Researcher: The target is a DUF4258 domain-containing protein from Planctomycetota, possibly just one domain: MNLHDALIDWDEPDDENSNTGHIAEHGLTPDEVESALFDGDTTFDVSDSSGRPIAFGKTVTGRFIAIVFEVLNIADPLIVRPITAYEVSEPRK

The starting nanobody, numbered sequentially rather than by an antibody scheme, is: QVQLVESGGGLVQAGGSLRLSCAASGRTSGLFTMAWFRQAPGKEREFVAAVLKDGLTSYADSVKGRFTISRDNAKNTVFLQMNSLKPEDTAVYYCAADLSIRGVTSEEDYAYWGQGTQVTVSS

Co-folded model of the target and the binder:
Amino acid sequence: MNLHDALIDWDEPDDENSNTGHIAEHGLTPDEVESALFDGDTTFDVSDSSGRPIAFGKTVTGRFIAIVFEVLNIADPLIVRPITAYEVSEPRK
Amino acid sequence: QVQLVESGGGLVQAGGSLRLSCAASGRTSGLFTMAWFRQAPGKEREFVAAVLKDGLTSYADSVKGRFTISRDNAKNTVFLQMNSLKPEDTAVYYCAADLSIRGVTSEEDYAYWGQGTQVTVSS
Repeated sequence: MNLHDALIDWDEPDDENSNTGHIAEHGLTPDEVESALFDGDTTFDVSDSSGRPIAFGKTVTGRFIAIVFEVLNIADPLIVRPITAYEVSEPRK
Repeated sequence: QVQLVESGGGLVQAGGSLRLSCAASGRTSGLFTMAWFRQAPGKEREFVAAVLKDGLTSYADSVKGRFTISRDNAKNTVFLQMNSLKPEDTAVYYCAADLSIRGVTSEEDYAYWGQGTQVTVSS
């Protein structure tokens, strides 16, 4: 519900150092990253190494990924910019 | 799950200051967004301020420059420093928290709520 109002800021695919290019280096698409960000079981924290927000969630394609992002605008609208994303091992409960 | 307990409310003269605290207990790992709301008699609950785990903050226009939100991530505690208080700041102040970032200004953005603490600002 609430995150569905968020805008996801993606660079043009042909820009050098684009965020779409960075996730593609890890075999991920914008749709996969968005599906993980919007998933109801996704958890959010702050990266120990960079201090940036980080999300851990599962894509609709069944991959468990980490997404490093930044909040460009906190409200009206919420705007989130993925910086990079990569597959990680899902922790067992 | 997560319990939020506010403290620091009370009666204060206009122009005075108060500091509210909200301690989170229970399964507090992953509380990403913490906030304060307030509700004056006969009015809807309204957003006051929010702080994200990375330190990013947002304020309602009516409190900007007078109120400061902060958090201690190690203690899962959020604070609201209220300066230059006005009678219109009189309200029950509620602590709110969420595990994600869904937005920050709406009640529906928050899964967990405290019971509130009364702040009364007299003329």

Where does it sit?

Modeller: Against target strand residues including F44, D45, V46, P53, V71 and L78, and the loop around I74. All structures and binding effects here are computed predictions, not laboratory measurements.

Researcher: What does K53→R + L56→M + E108→H do to the binder?

Modeller: It is predicted to bind more weakly. In CDR2, K53 forms a salt bridge with target D45, and L56 lies against target V71 and I74; CDR3's E108 only grazes the target. Arginine keeps the charge and methionine stays nonpolar, yet the variant has no reliable placement. The starting design remains the reference.

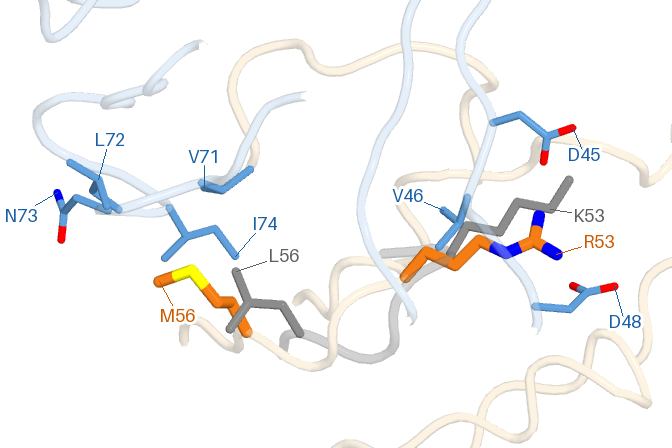
L56→M and K53→R near target D45, V46, V71 and I74, with old side chains gray, new ones orange and target residues blue. Dashes in these pictures mark polar contacts in a single prediction; the text goes by what most predictions agree on, which may be fewer bonds.

Researcher: And L52→N + S100→T?

Modeller: Predicted affinity falls, and the pose becomes uncertain. Binder L52 rests on target I74, and S100 in CDR3 on target F44. A polar amide may suit I74 poorly, though threonine could also contribute.

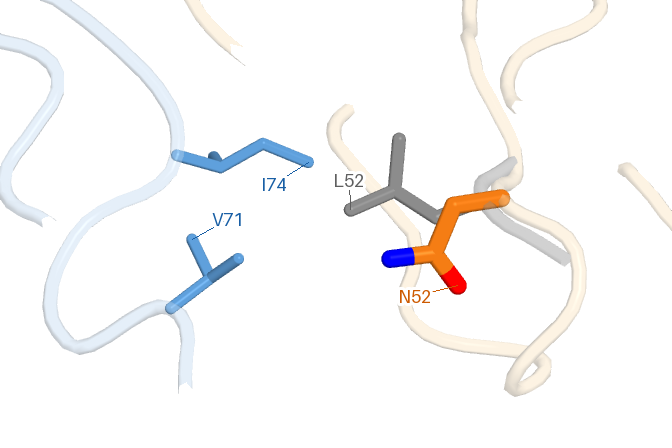
L52→N superposed on the reference pose, beside target V71 and I74.

Researcher: What about F32→L + D54→N + S100→T?

Modeller: That comes out far behind in the prediction, without a dependable pose. CDR1's F32 covers target F44, D45 and P53, while binder D54 also meets P53. Losing the aromatic ring may cost packing, but the substitutions cannot be separated.

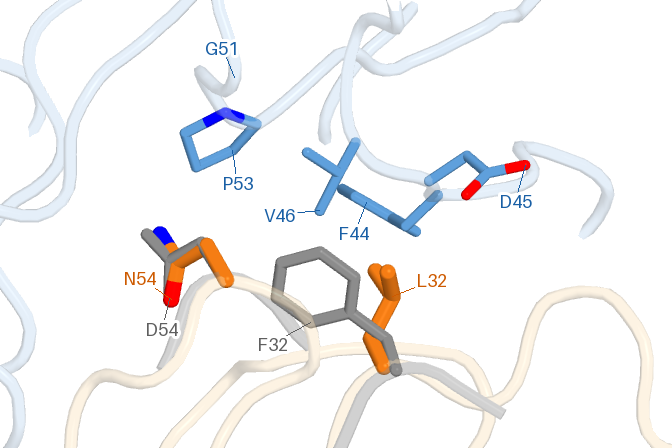
F32→L and D54→N superposed on the reference pose, near target F44, D45 and P53.

Researcher: Within CDR3, L99→F + V104→M + D109→Y?

Modeller: These are predicted to diminish binding. In the reference, L99 skims target F44, V104 contacts target I74, and D109 hydrogen-bonds to target N2. Every replacement is larger, so crowding is possible, but no trustworthy pose confirms it.

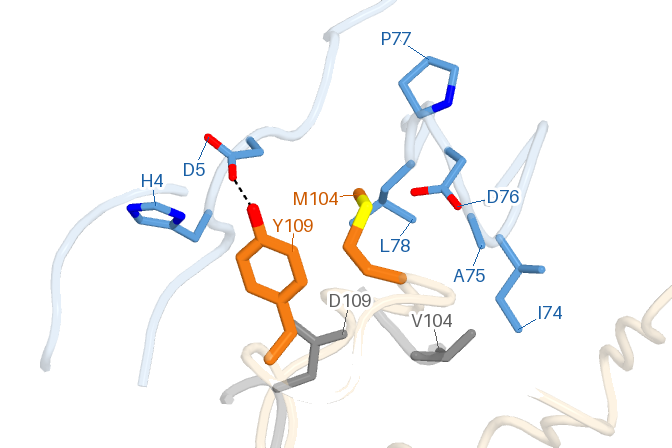
V104→M and D109→Y near target H4, D5, I74 and D76.

Researcher: How does D54→I + S100→K fare?

Modeller: Predicted affinity drops sharply, leaving the placement unresolved. Isoleucine removes a polar group beside target P53, and lysine brings a long, charged side chain beside target F44. Either could be responsible.

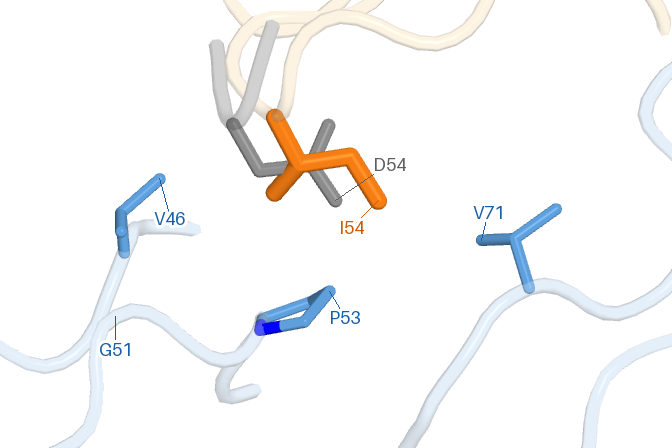
D54→I near target V46, G51, P53 and V71.

Researcher: S58→L alone?

Modeller: It comes out behind in the prediction. This CDR2 serine touches target I74, seemingly a natural partner for leucine, but the variant finds no convincing pose. The contacts do not explain why.

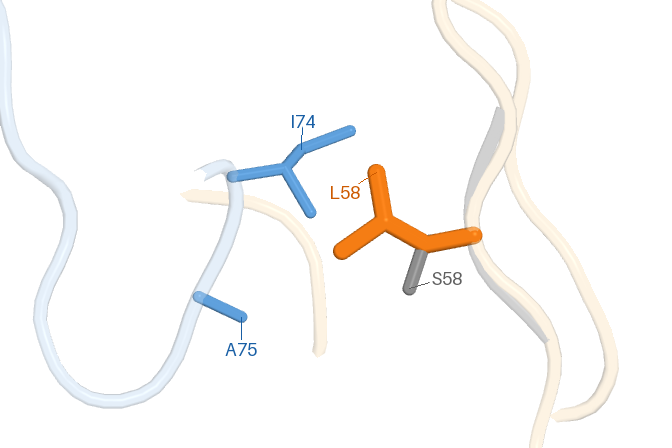
S58→L superposed on the reference pose, beside target I74 and A75.

Researcher: And F32→W?

Modeller: The variant is predicted to bind much more weakly, with no settled pose. Phenylalanine fits against target F44, D45 and P53, and tryptophan's larger ring may overfill that space. Aromatic character alone seems insufficient.

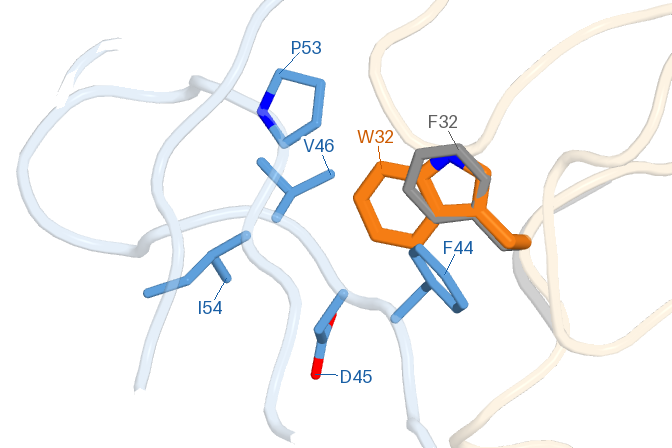
F32→W superposed on the reference pose, near target F44, D45 and P53.

Researcher: What happens with L52→F + S58→I?

Modeller: The pair is predicted to diminish binding greatly. Both original residues touch target I74, and enlarging them together might crowd it, although the pose is too uncertain to tell.

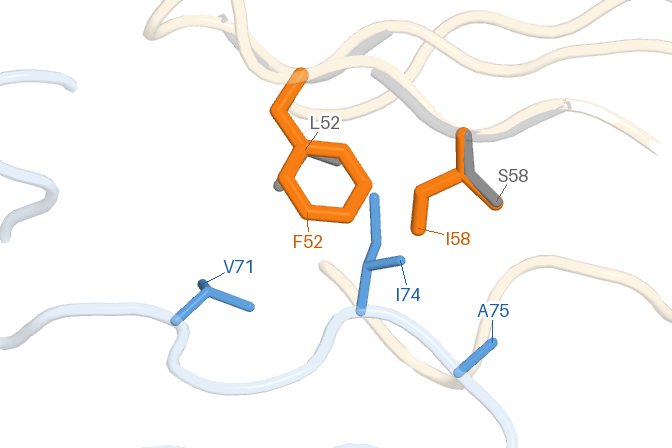
L52→F and S58→I superposed on the reference pose, near target V71, I74 and A75.

Researcher: L31→I + D54→T?

Modeller: Predicted affinity rises, making this the reference. CDR1 position 31 has no lasting target contact before or after. T54 meets target P53 as aspartate does, but is uncharged and offers a methyl group alongside its hydroxyl. That may suit proline's nonpolar ring, though I31 could help indirectly.

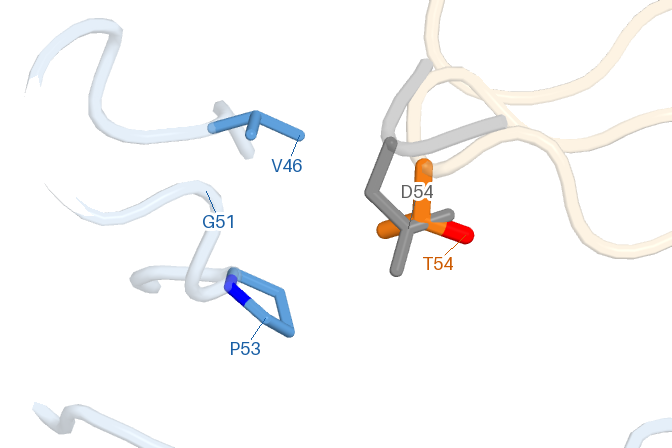
D54→T beside target V46, G51 and P53.

Researcher: On that background, I101→Y?

Modeller: It falls far behind in the prediction and cannot be placed reliably. CDR3's I101 nestles against target F44 and L78, a hydrophobic patch that may not accommodate tyrosine's ring and hydroxyl.

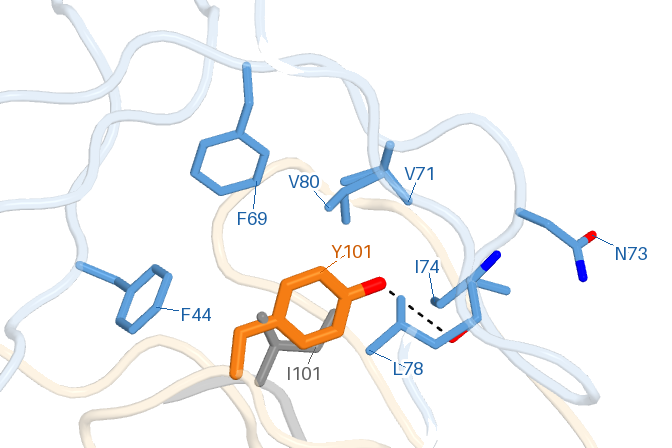
I101→Y among target F44, F69, L78 and V80.

Researcher: What about F32→L + T54→V?

Modeller: This is predicted to bind far more weakly, again without a clear pose. The ring against target F44 and D45 goes, as does the hydroxyl beside target P53. Both variants containing L32 fare badly, but neither isolates it.

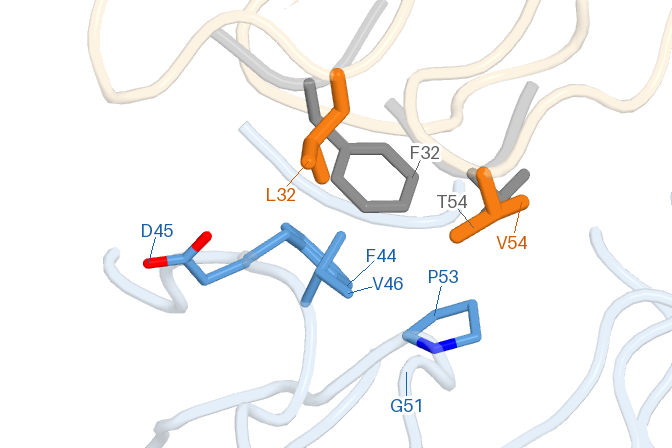
F32→L and T54→V near target F44, D45, V46 and P53.

Researcher: And L56→P + T105→V + E108→M?

Modeller: Predicted affinity falls steeply, and no firm pose emerges. Binder T105 and E108 only brush target D76 and N2, respectively, whereas L56 rests on target V71 and I74. Proline could shorten that reach and distort CDR2, though the other substitutions may matter.

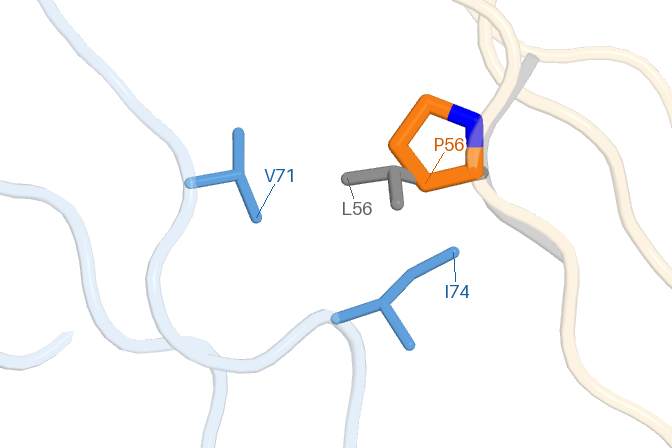
L56→P beside target V71 and I74.

Researcher: What does K53→L do?

Modeller: It is predicted to boost binding greatly and becomes the reference. The salt bridge to target D45 disappears, but leucine keeps the V46 contact and lies against F44 and D45. Nonpolar packing seems worth more here than the charge pair.

The pose also shifts. Binder F32 trades target D45 for F69, I101 reaches target A6, and G103 forms a backbone hydrogen bond with target H4, while S100 leaves target F44. The benefit may therefore extend across the interface.

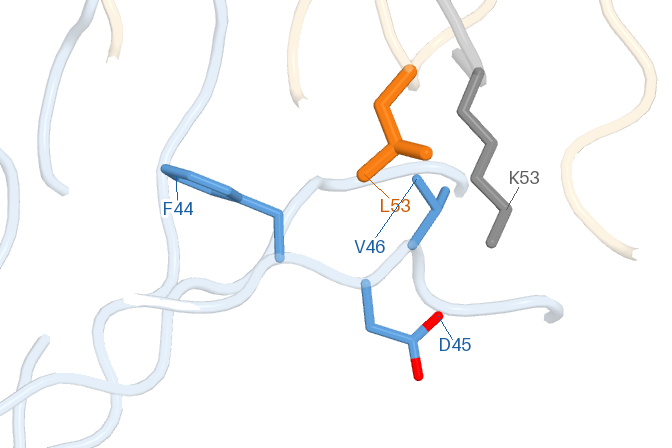
K53→L beside target F44, D45 and V46.

Researcher: From there, F32→Y + S58→Y + L99→W?

Modeller: That comes out far behind in the prediction, with the placement in doubt. Binder F32 now sits against target F44 and F69, where a hydroxyl could be unwelcome. Tryptophan adds bulk near target F44, and Y58 adds it near I74, so the cause is ambiguous.

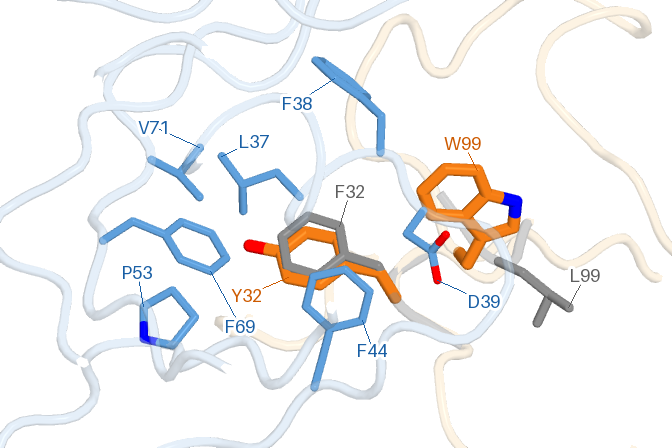
F32→Y and L99→W superposed on the reference pose, near target F38, F44 and F69.

Researcher: How about S29→T + S58→Y + I101→L?

Modeller: This variant is predicted to bind more tightly and takes over as the reference. CDR1's T29 preserves serine's contact with target T43 and backbone hydrogen bond with F44. Y58 extends from target I74 to A75. L101 keeps its backbone bond to target A6 and its F44 and L78 contacts, while its packing moves from A6 to helix residues L37 and F38.

Broader nonpolar contact plausibly helps, but no substitution earns the credit alone. Y58 is evidently tolerated here, which points toward Y32 or W99 in the preceding variant.

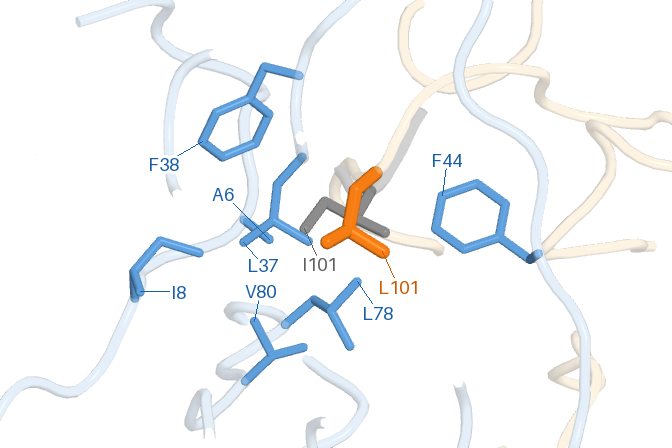
I101→L among target A6, L37, F38, F44 and L78.

Researcher: And T33→I?

Modeller: Predicted affinity falls sharply, so the reference stands. Neither side chain holds a steady target contact, yet the pose moves. Binder S100 regains target F44, but R27 loses its hydrogen bonds to the target's G40 and D41 backbone and its packing against D41. T33 may help position CDR1.

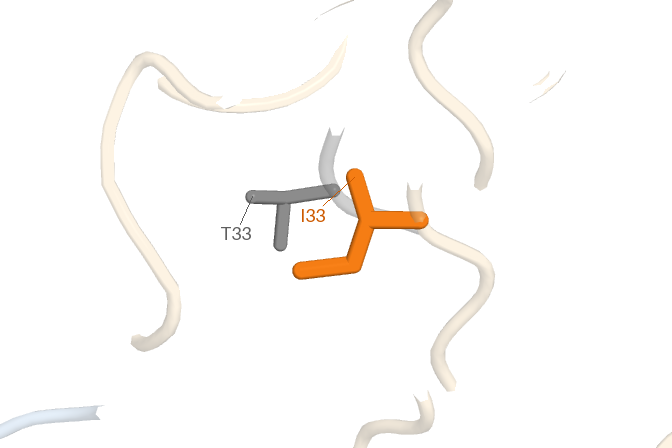
T33→I, with no target residue near enough to draw.

Researcher: Which design is best overall?

Modeller: The one carrying S29→T + L31→I + K53→L + D54→T + S58→Y + I101→L, predicted to bind far more tightly than the start, with a confidently modelled interface: QVQLVESGGGLVQAGGSLRLSCAASGRTTGIFTMAWFRQAPGKEREFVAAVLLTGLTYYADSVKGRFTISRDNAKNTVFLQMNSLKPEDTAVYYCAADLSLRGVTSEEDYAYWGQGTQVTVSS

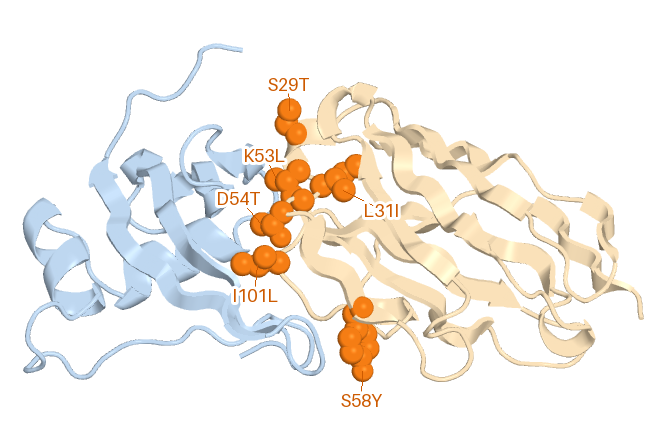
The final complex, target pale blue and binder pale orange, with side chains that differ from the start as orange spheres.

Researcher: What does this target want from a binder?

Modeller: The predictions favor closely fitted hydrophobic side chains around target F44: binder F32 against F44, F69 and V71, L53 along F44 to V46, and L101 against L37, F38, F44 and L78. Binder L52, L56, Y58 and V104 cover the neighboring V71, I74 and A75 surface, while small, uncharged T54 meets P53.

Hydrogen bonds frame that core. The binder's backbone at 29, 101 and 103 pairs with target F44, A6 and H4, respectively. Polar side chains add more: R27 to the target's G40 to T42 backbone, T105 to D76, and D109 to H4.

The predictions argue against tryptophan at binder position 32, tyrosine at 101, leucine at 58, and preserving lysine at 53 merely for its salt bridge. They also favor keeping T33 over isoleucine, even though it makes no steady contact with the target.